# Fitting a nanobody to a DUF3136 protein

The site on this DUF3136 domain-containing protein from Synechococcales mixes nonpolar and charged side chains across helices and loops. A binder must cover the nonpolar surface without crowding it, and without stripping water from charges that are then left with no partner. Here the binder is a nanobody (VHH) with three binding loops, CDR1, CDR2 and CDR3. All structures and outcomes below come from computation, not from measurement.

Target sequence: MPQVQGQPPTIGELEAKYSLYCKAMRLLLKEGRTMEAIQRTVCWSRLEQLHICLPSRYKSPDYLYAVLKRDLR

Starting nanobody: EVQLVESGGGLVQPGGSLRLSCAASGFDDDELYWIHWVRRAPGKGEELVARINILLGLTYYADSVKGRFTISADISKNTAYLQMNSLRVEDTAVYYCARSSSESIRDVRISDIDHWGQGTLVTVSS

Co-folded model of the target and the binder:
């Protein structure tokens, strides 16, 4: 559901908030949200953009999901 | 200084629609936070009507407004909106925009609110 609108952030803006997006994913996982639900979030979209634009610096949100899910066990 | 400014209140007939806006300024973008709409009807306490966490993609609604009200946000304008459709006389209240800085998803209460707007009056009357 598109609950948010606005202009897309720049890569620099995304980089500045990377730790926030990772924290957001961790919170969604702790809440027990499904991968499908998390994939629809703004934080997933932002992490995906970082990975696409700077793949050597930023892991995909799929990879982060798997790592963070294991760490919660 | 954190400020929240509501607008869009007014007089509307039952069954009508109204859109409230909440312009936010002075917020620190490196925190997780919720934007709330809280209403206070005459002789009644405060009711959490709707809340949104933009980053987490989560919205919640009071049962009394579910299906009629929609909360949304425009990140680039630091503005949250409440679209109110199929309005009823019992929706008459002062509507406040509010913010809480909580990392909790499950335990979001009025007591967690750290910033309040001035409120905007919505009157639903025939």
């Amino acid at each position: 559901m598109p609950q948010v609108q606005g202009q897309p952030p720049t890569i620099g803006e995304l980089e500045a908030k990377y730790s926030l997006y990772c924290k957001a994913m961790r919170l969604l996982l702790k809440e027990g949200r499904t991968m499908e639900a998390i994939q629809r979030t703004v934080c997933w979209s932002r992490l995906e953009q970082l990975h696409i634009c700077l793949p050597s610096r930023y892991k995909s949100p799929d990879y982060l999901y798997a790592v963070l899910k294991r760490d919660l066990r | 200084e954190v400020q929240l400014v509501e607008s869009g209140g007014g007089l509307v007939q039952p069954g009508g629609s109204l859109r409230l806006s909440c312009a936010a300024s002075g917020f620190d973008d490196d925190e997780l936070y919720w934007i709330h709409w809280v209403r206070r009807a005459p002789g009644k306490g405060e009711e959490l009507v709707a809340r949104i966490n933009i980053l987490l993609g989560l919205t919640y609604y009071a049962d009394s407004v579910k299906g009629r009200f929609t909360i949304s946000a425009d990140i680039s304008k630091n503005t949250a909106y409440l679209q109110m459709n199929s309005l009823r006389v019992e929706d008459t209240a002062v509507y406040y925009c509010a913010r809480s800085s909580s990392e909790s998803i499950r335990d979001v209460r009025i007591s967690d609110i750290d910033h309040w707007g001035q409120g905007t009056l919505v009157t639903v009357s025939s």

Residues are numbered sequentially along each chain, not by an antibody scheme. Each variant is made from, and compared with, the parent sequence, meaning the best design so far.

## The CDR2 loop

What happens when I54Y, L55D and L58W are made together in CDR2?

Result: The variant is a poorer predicted binder and is set aside. In the parent sequence, I54 rests against target V4, L55 against target L20, Y21 and A24, and L58 against target R33. The variant cannot be placed reliably on the target. A charge facing nonpolar side chains is a plausible cause, but this variant does not separate the edits.

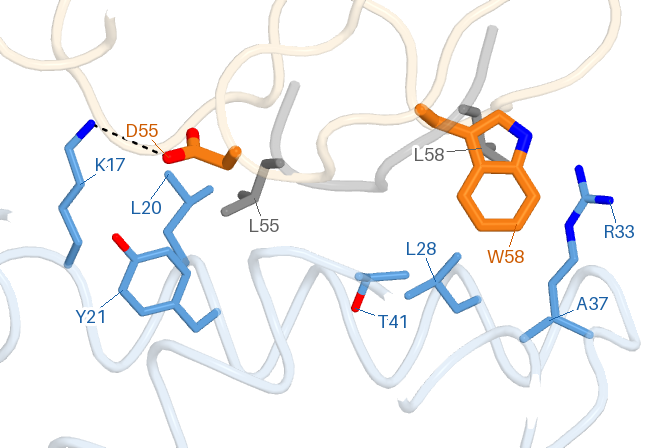
L55D and L58W near target L20, Y21 and R33, with old side chains gray, new ones orange and target residues blue. In every panel, a dashed line is a polar contact in that particular model; the description keeps to bonds found in a majority of the models.

## The charged residues of CDR1 and CDR3

What does D30N, which turns a CDR1 acid into an amide, do?

Result: Predicted binding is about the same, and the edit is not kept. D30 only grazes target L20, and N30 only grazes target K17 and L20, so the charge seems to matter little here.

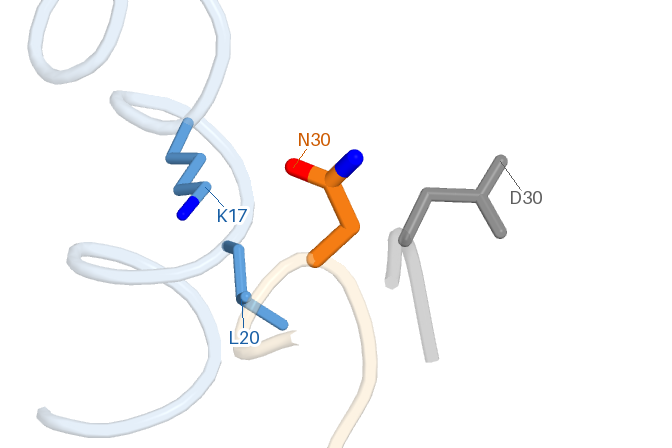
D30N beside target K17 and L20.

How does the CDR3 edit E103V fare?

Result: The variant is about as likely to bind, by the model, and the parent sequence stays. E103 forms a salt bridge with target K23, whereas valine merely brushes target L27. Binder D74 also loses contact with target Q5. The bridge may be worth little because water competes for both charges.

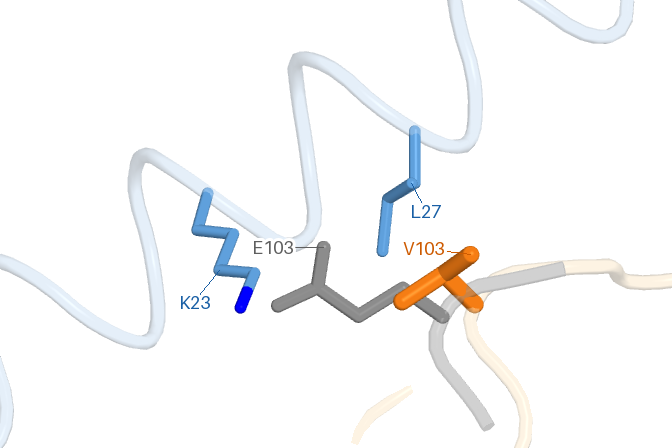
E103V with target K23 and L27.

Does shortening an acid in the binder's CDR1, by E31D, matter?

Result: The edit leaves predicted binding essentially unchanged and is dropped. The glutamate skims target L20, and the aspartate skims target L20 and K23. Elsewhere, binder T59 gains contact with target P2 while binder L32 loses contact with target K23.

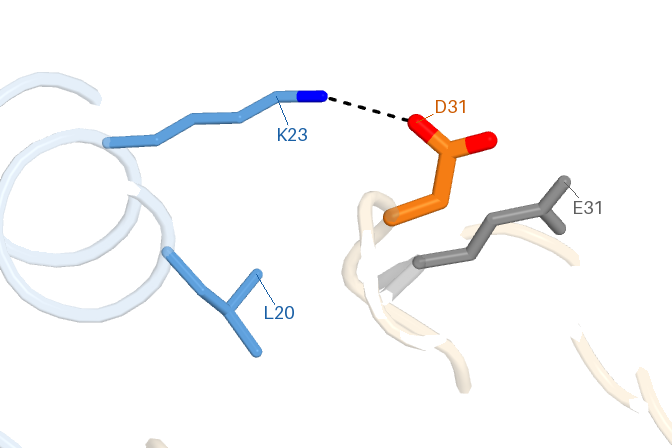
The binder edit E31D next to target L20 and K23.

What follows from R106K, an exchange of positive side chains in CDR3?

Result: This is an equally good predicted binder, more or less, and R106 stays. Arginine lies against target E31 and forms a salt bridge with it, while lysine hardly reaches it. A new salt bridge between binder D29 and target K17 may offset the loss.

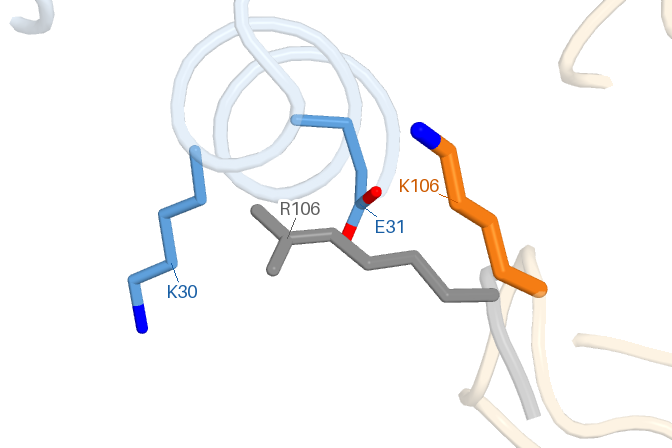
R106K with target K30 and E31.

## The nonpolar patch around target L20 and Y21

What is the effect of L32I, L55Y and I105V, one edit in each loop?

Result: The combination is predicted to weaken binding and is not adopted. In the parent sequence, L32 covers target L20, K23 and L27, L55 sits on the nonpolar patch, and I105 meets target L27 and E31. The variant has no dependable modelled arrangement, so its contacts cannot show which edit is responsible.

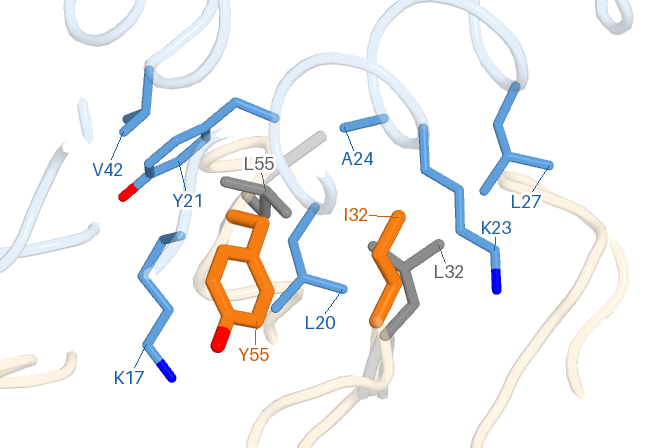
L55Y and L32I among target L20, Y21, K23, A24 and L27.

How do I52N, L55V and T59Y behave together in CDR2?

Result: Predicted binding holds roughly level, and the parent sequence is unchanged. V55 keeps the backbone hydrogen bond to target C43 but gives up leucine's side-chain packing. N52 loses a faint contact with target Q3. Meanwhile Y59 reaches target M1 and P2, where threonine has no steady partner, so gains and losses may cancel.

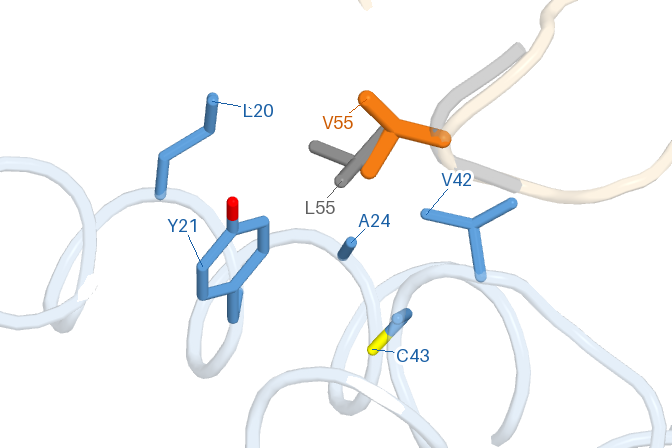
L55V with target L20, Y21, A24, V42 and C43.

What about placing rings at three positions, with I54Y, L55W and R106H?

Result: By the model, this variant is less likely to bind, and it is discarded. The edits replace residues that contact target V4, the nonpolar patch and target E31, respectively, and no trustworthy complex emerges. Tryptophan may be too bulky for the patch, though the other edits could also contribute.

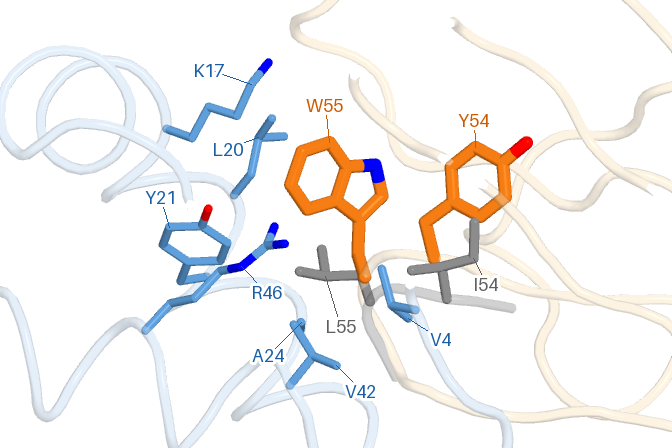
L55W and I54Y near target V4, L20, Y21, V42 and R46.

What does L55D do on its own?

Result: It is predicted to weaken binding, so L55 remains. Leucine contacts target L20, Y21 and A24 and makes a backbone hydrogen bond to target C43. With aspartate, the nanobody's placement becomes uncertain. The likely reason is the cost of burying a charge against nonpolar surface, which could also account for the first variant.

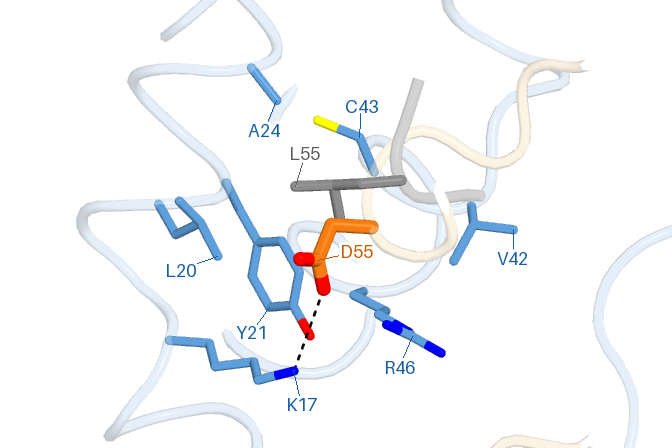
L55D with target L20, Y21, A24 and C43.

How does the nanobody respond to L55M, E103F and I105G?

Result: It becomes a poorer predicted binder, and the edits are left behind. The parent sequence has L55 on the patch, E103 paired with target K23, and I105 against target L27 and E31. The model finds no convincing fit for the variant. Glycine removes a side chain and may loosen CDR3, but its effect is not isolated.

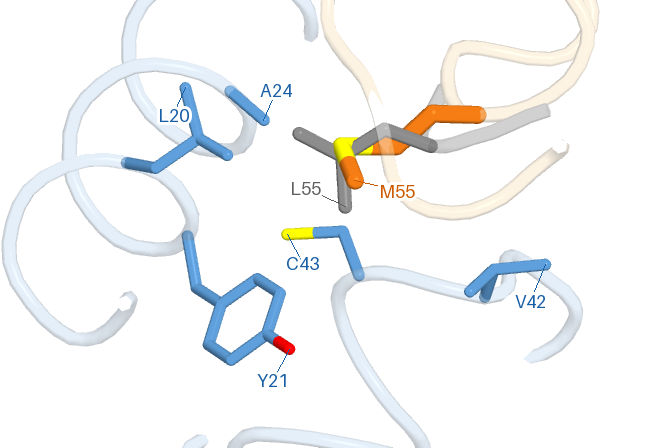
L55M beside target L20, Y21, A24, V42 and C43.

## Where CDR2 meets the target's N-terminal segment

What comes of I52F in CDR2?

Result: The edit is predicted to strengthen binding and joins the parent sequence. I52 makes only glancing contact with target Q3, whereas F52 settles against target P2, as binder T59 now does too. Aromatic rings often pair well with proline, and phenylalanine's longer reach probably helps.

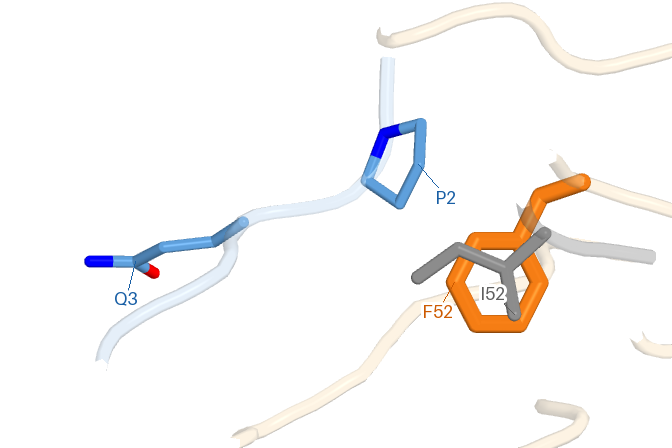
I52F with target P2 and Q3.

With F52 in place, what do I54P, L55F and I105G do?

Result: The variant is less likely to bind, by the model, and is not carried forward. P54 gives up isoleucine's contact with target V4 and only brushes target V42. F55 keeps target L20, Y21 and the C43 backbone bond but loses V42. G105 trades packing against target L27 and E31 for a backbone hydrogen bond to that glutamate.

Elsewhere, binder D30, S72 and S104 gain contacts with target K23, Q5 and E31, respectively. However, binder I75 loses its backbone bond to target Q5, and binder E103 parts from target K23. With so much rearranged, no one edit can be blamed.

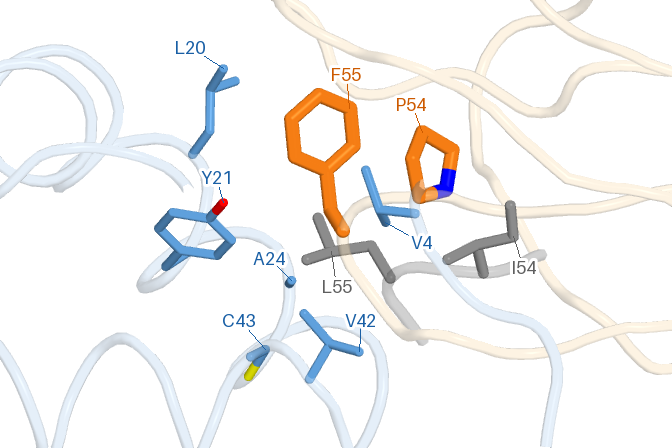
L55F and I54P near target V4, L20, Y21 and V42.

What does I54Y do as a single edit?

Result: It gives a better predicted binder, which becomes the parent sequence. The side chain's contact shifts from target V4 to target V42, suggesting that the larger ring finds useful surface on that helix. The same edit appears in two poorer variants above, a reminder that a combination says little about each member.

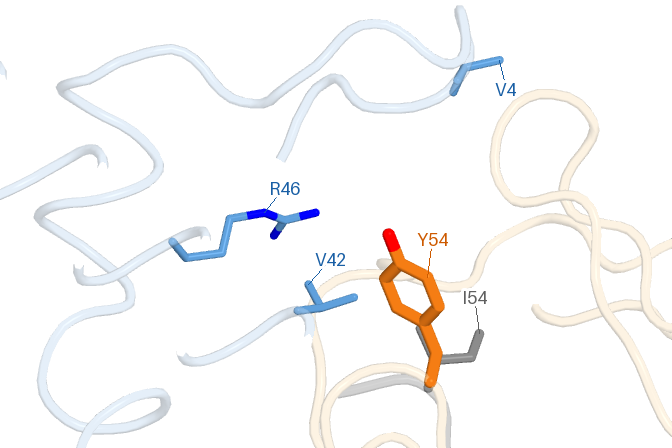
I54Y with target V4, V42 and R46.

## The helical face from target K17 to E31

How does L32W in CDR1 affect the design?

Result: The variant is a far poorer predicted binder, and L32 is retained. Leucine spans target L20, K23 and L27, while tryptophan contacts target A24 and L27. Binder L56 loses its own contact with A24. Although binder E103 and I105 gain contacts with target L27 and L28, respectively, the large ring probably disturbs how the loops sit on the helix.

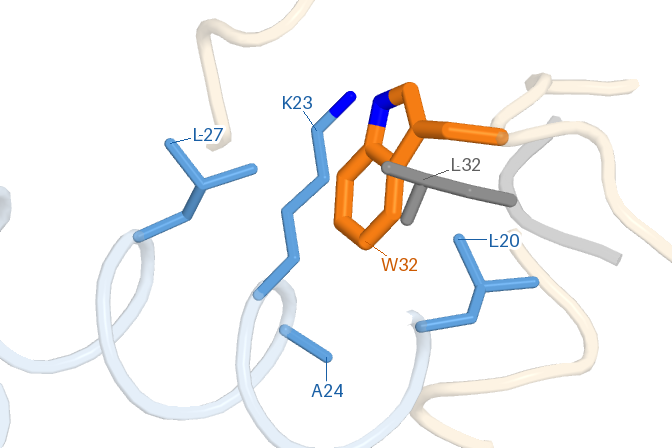
L32W against target L20, K23, A24 and L27.

What happens with R106Y in CDR3?

Result: The edit is predicted to weaken binding and is rejected. Arginine's salt bridge with target E31 gives way to a hydrogen bond and packing with the same residue. Since lysine is tolerated in an earlier parent sequence without that bridge, a flexible, positive side chain may matter more than the bridge itself.

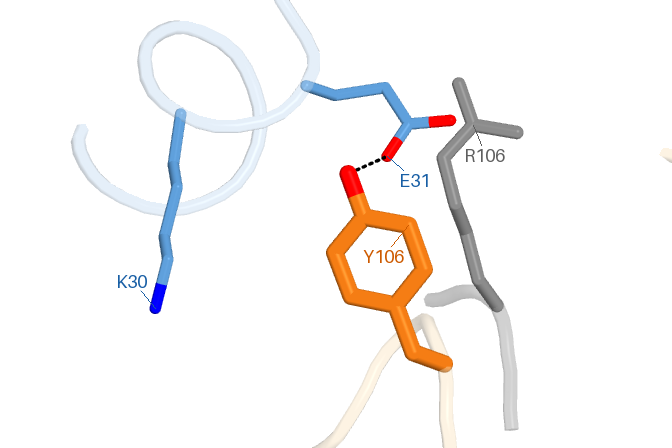
R106Y beside target K30 and E31.

What is the combined effect of D30N, L55F and S101K?

Result: This variant is more likely to bind, by the model, and all three edits are kept. N30 makes a backbone hydrogen bond to target K23, where D30 only skims target K17 and L20. F55 keeps leucine's contacts with target L20 and Y21 and exchanges V42 for K17. Position 101 has no steady target contact before or after, and binder I105 gains target L28. The flat ring may suit the patch in this setting, but L55F also occurs in a poorer variant, so the credit belongs to the combination.

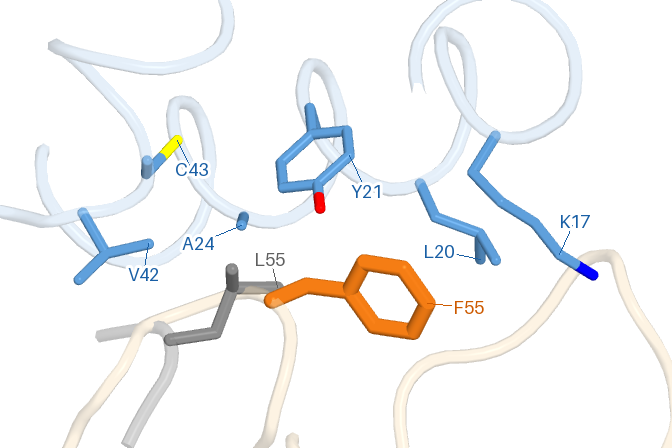
L55F among target K17, L20, Y21 and V42.

## The whole interface

The best design overall carries D30N, I52F, I54Y, L55F and S101K. It is a far better predicted binder than the starting nanobody, although confidence in its modelled interface is only moderate.

Final nanobody: EVQLVESGGGLVQPGGSLRLSCAASGFDDNELYWIHWVRRAPGKGEELVARFNYFLGLTYYADSVKGRFTISADISKNTAYLQMNSLRVEDTAVYYCARSKSESIRDVRISDIDHWGQGTLVTVSS

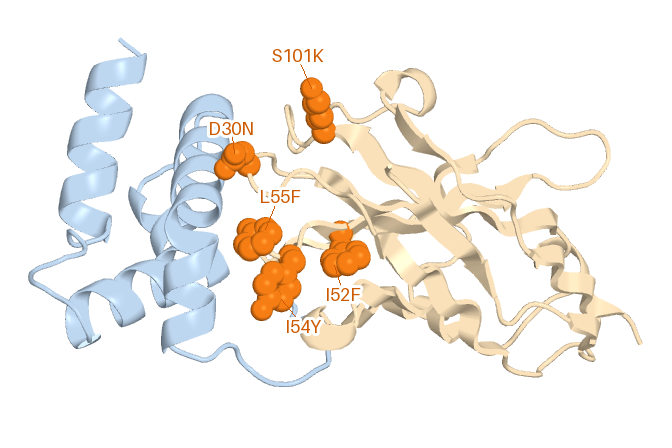
The final complex, with the target pale blue, the binder pale orange and side chains that differ from the start as orange spheres.

The predictions favor an aromatic CDR2. Single edits support F52, which ends up against target V4, and Y54, which ends up against target V4 and R46 and hydrogen-bonds to the latter. Position 55 appears to need a nonpolar side chain for target L20 and Y21: leucine serves, as do valine and phenylalanine in some combinations. Along the helix, medium-sized nonpolar residues carry the contacts, with binder L32 on target L20, K23 and A24, binder L56 on target A24 and L28, and binder I105 on target L27 and L28.

Polar contacts surround this core, joining binder D29, N30, Y60 and S104 to target K17, K23, R33 and E31, respectively. Individual salt bridges seem replaceable. Position 106 fares better with a positive residue than with tyrosine, although R106 finishes near the like charge of target R33.

The predictions argue most clearly against tryptophan at binder position 32 and aspartate at 55. Proline at 54, glycine at 105, and tyrosine, tryptophan or methionine at 55 also call for caution, but they appear only alongside other edits, so their own effects remain uncertain.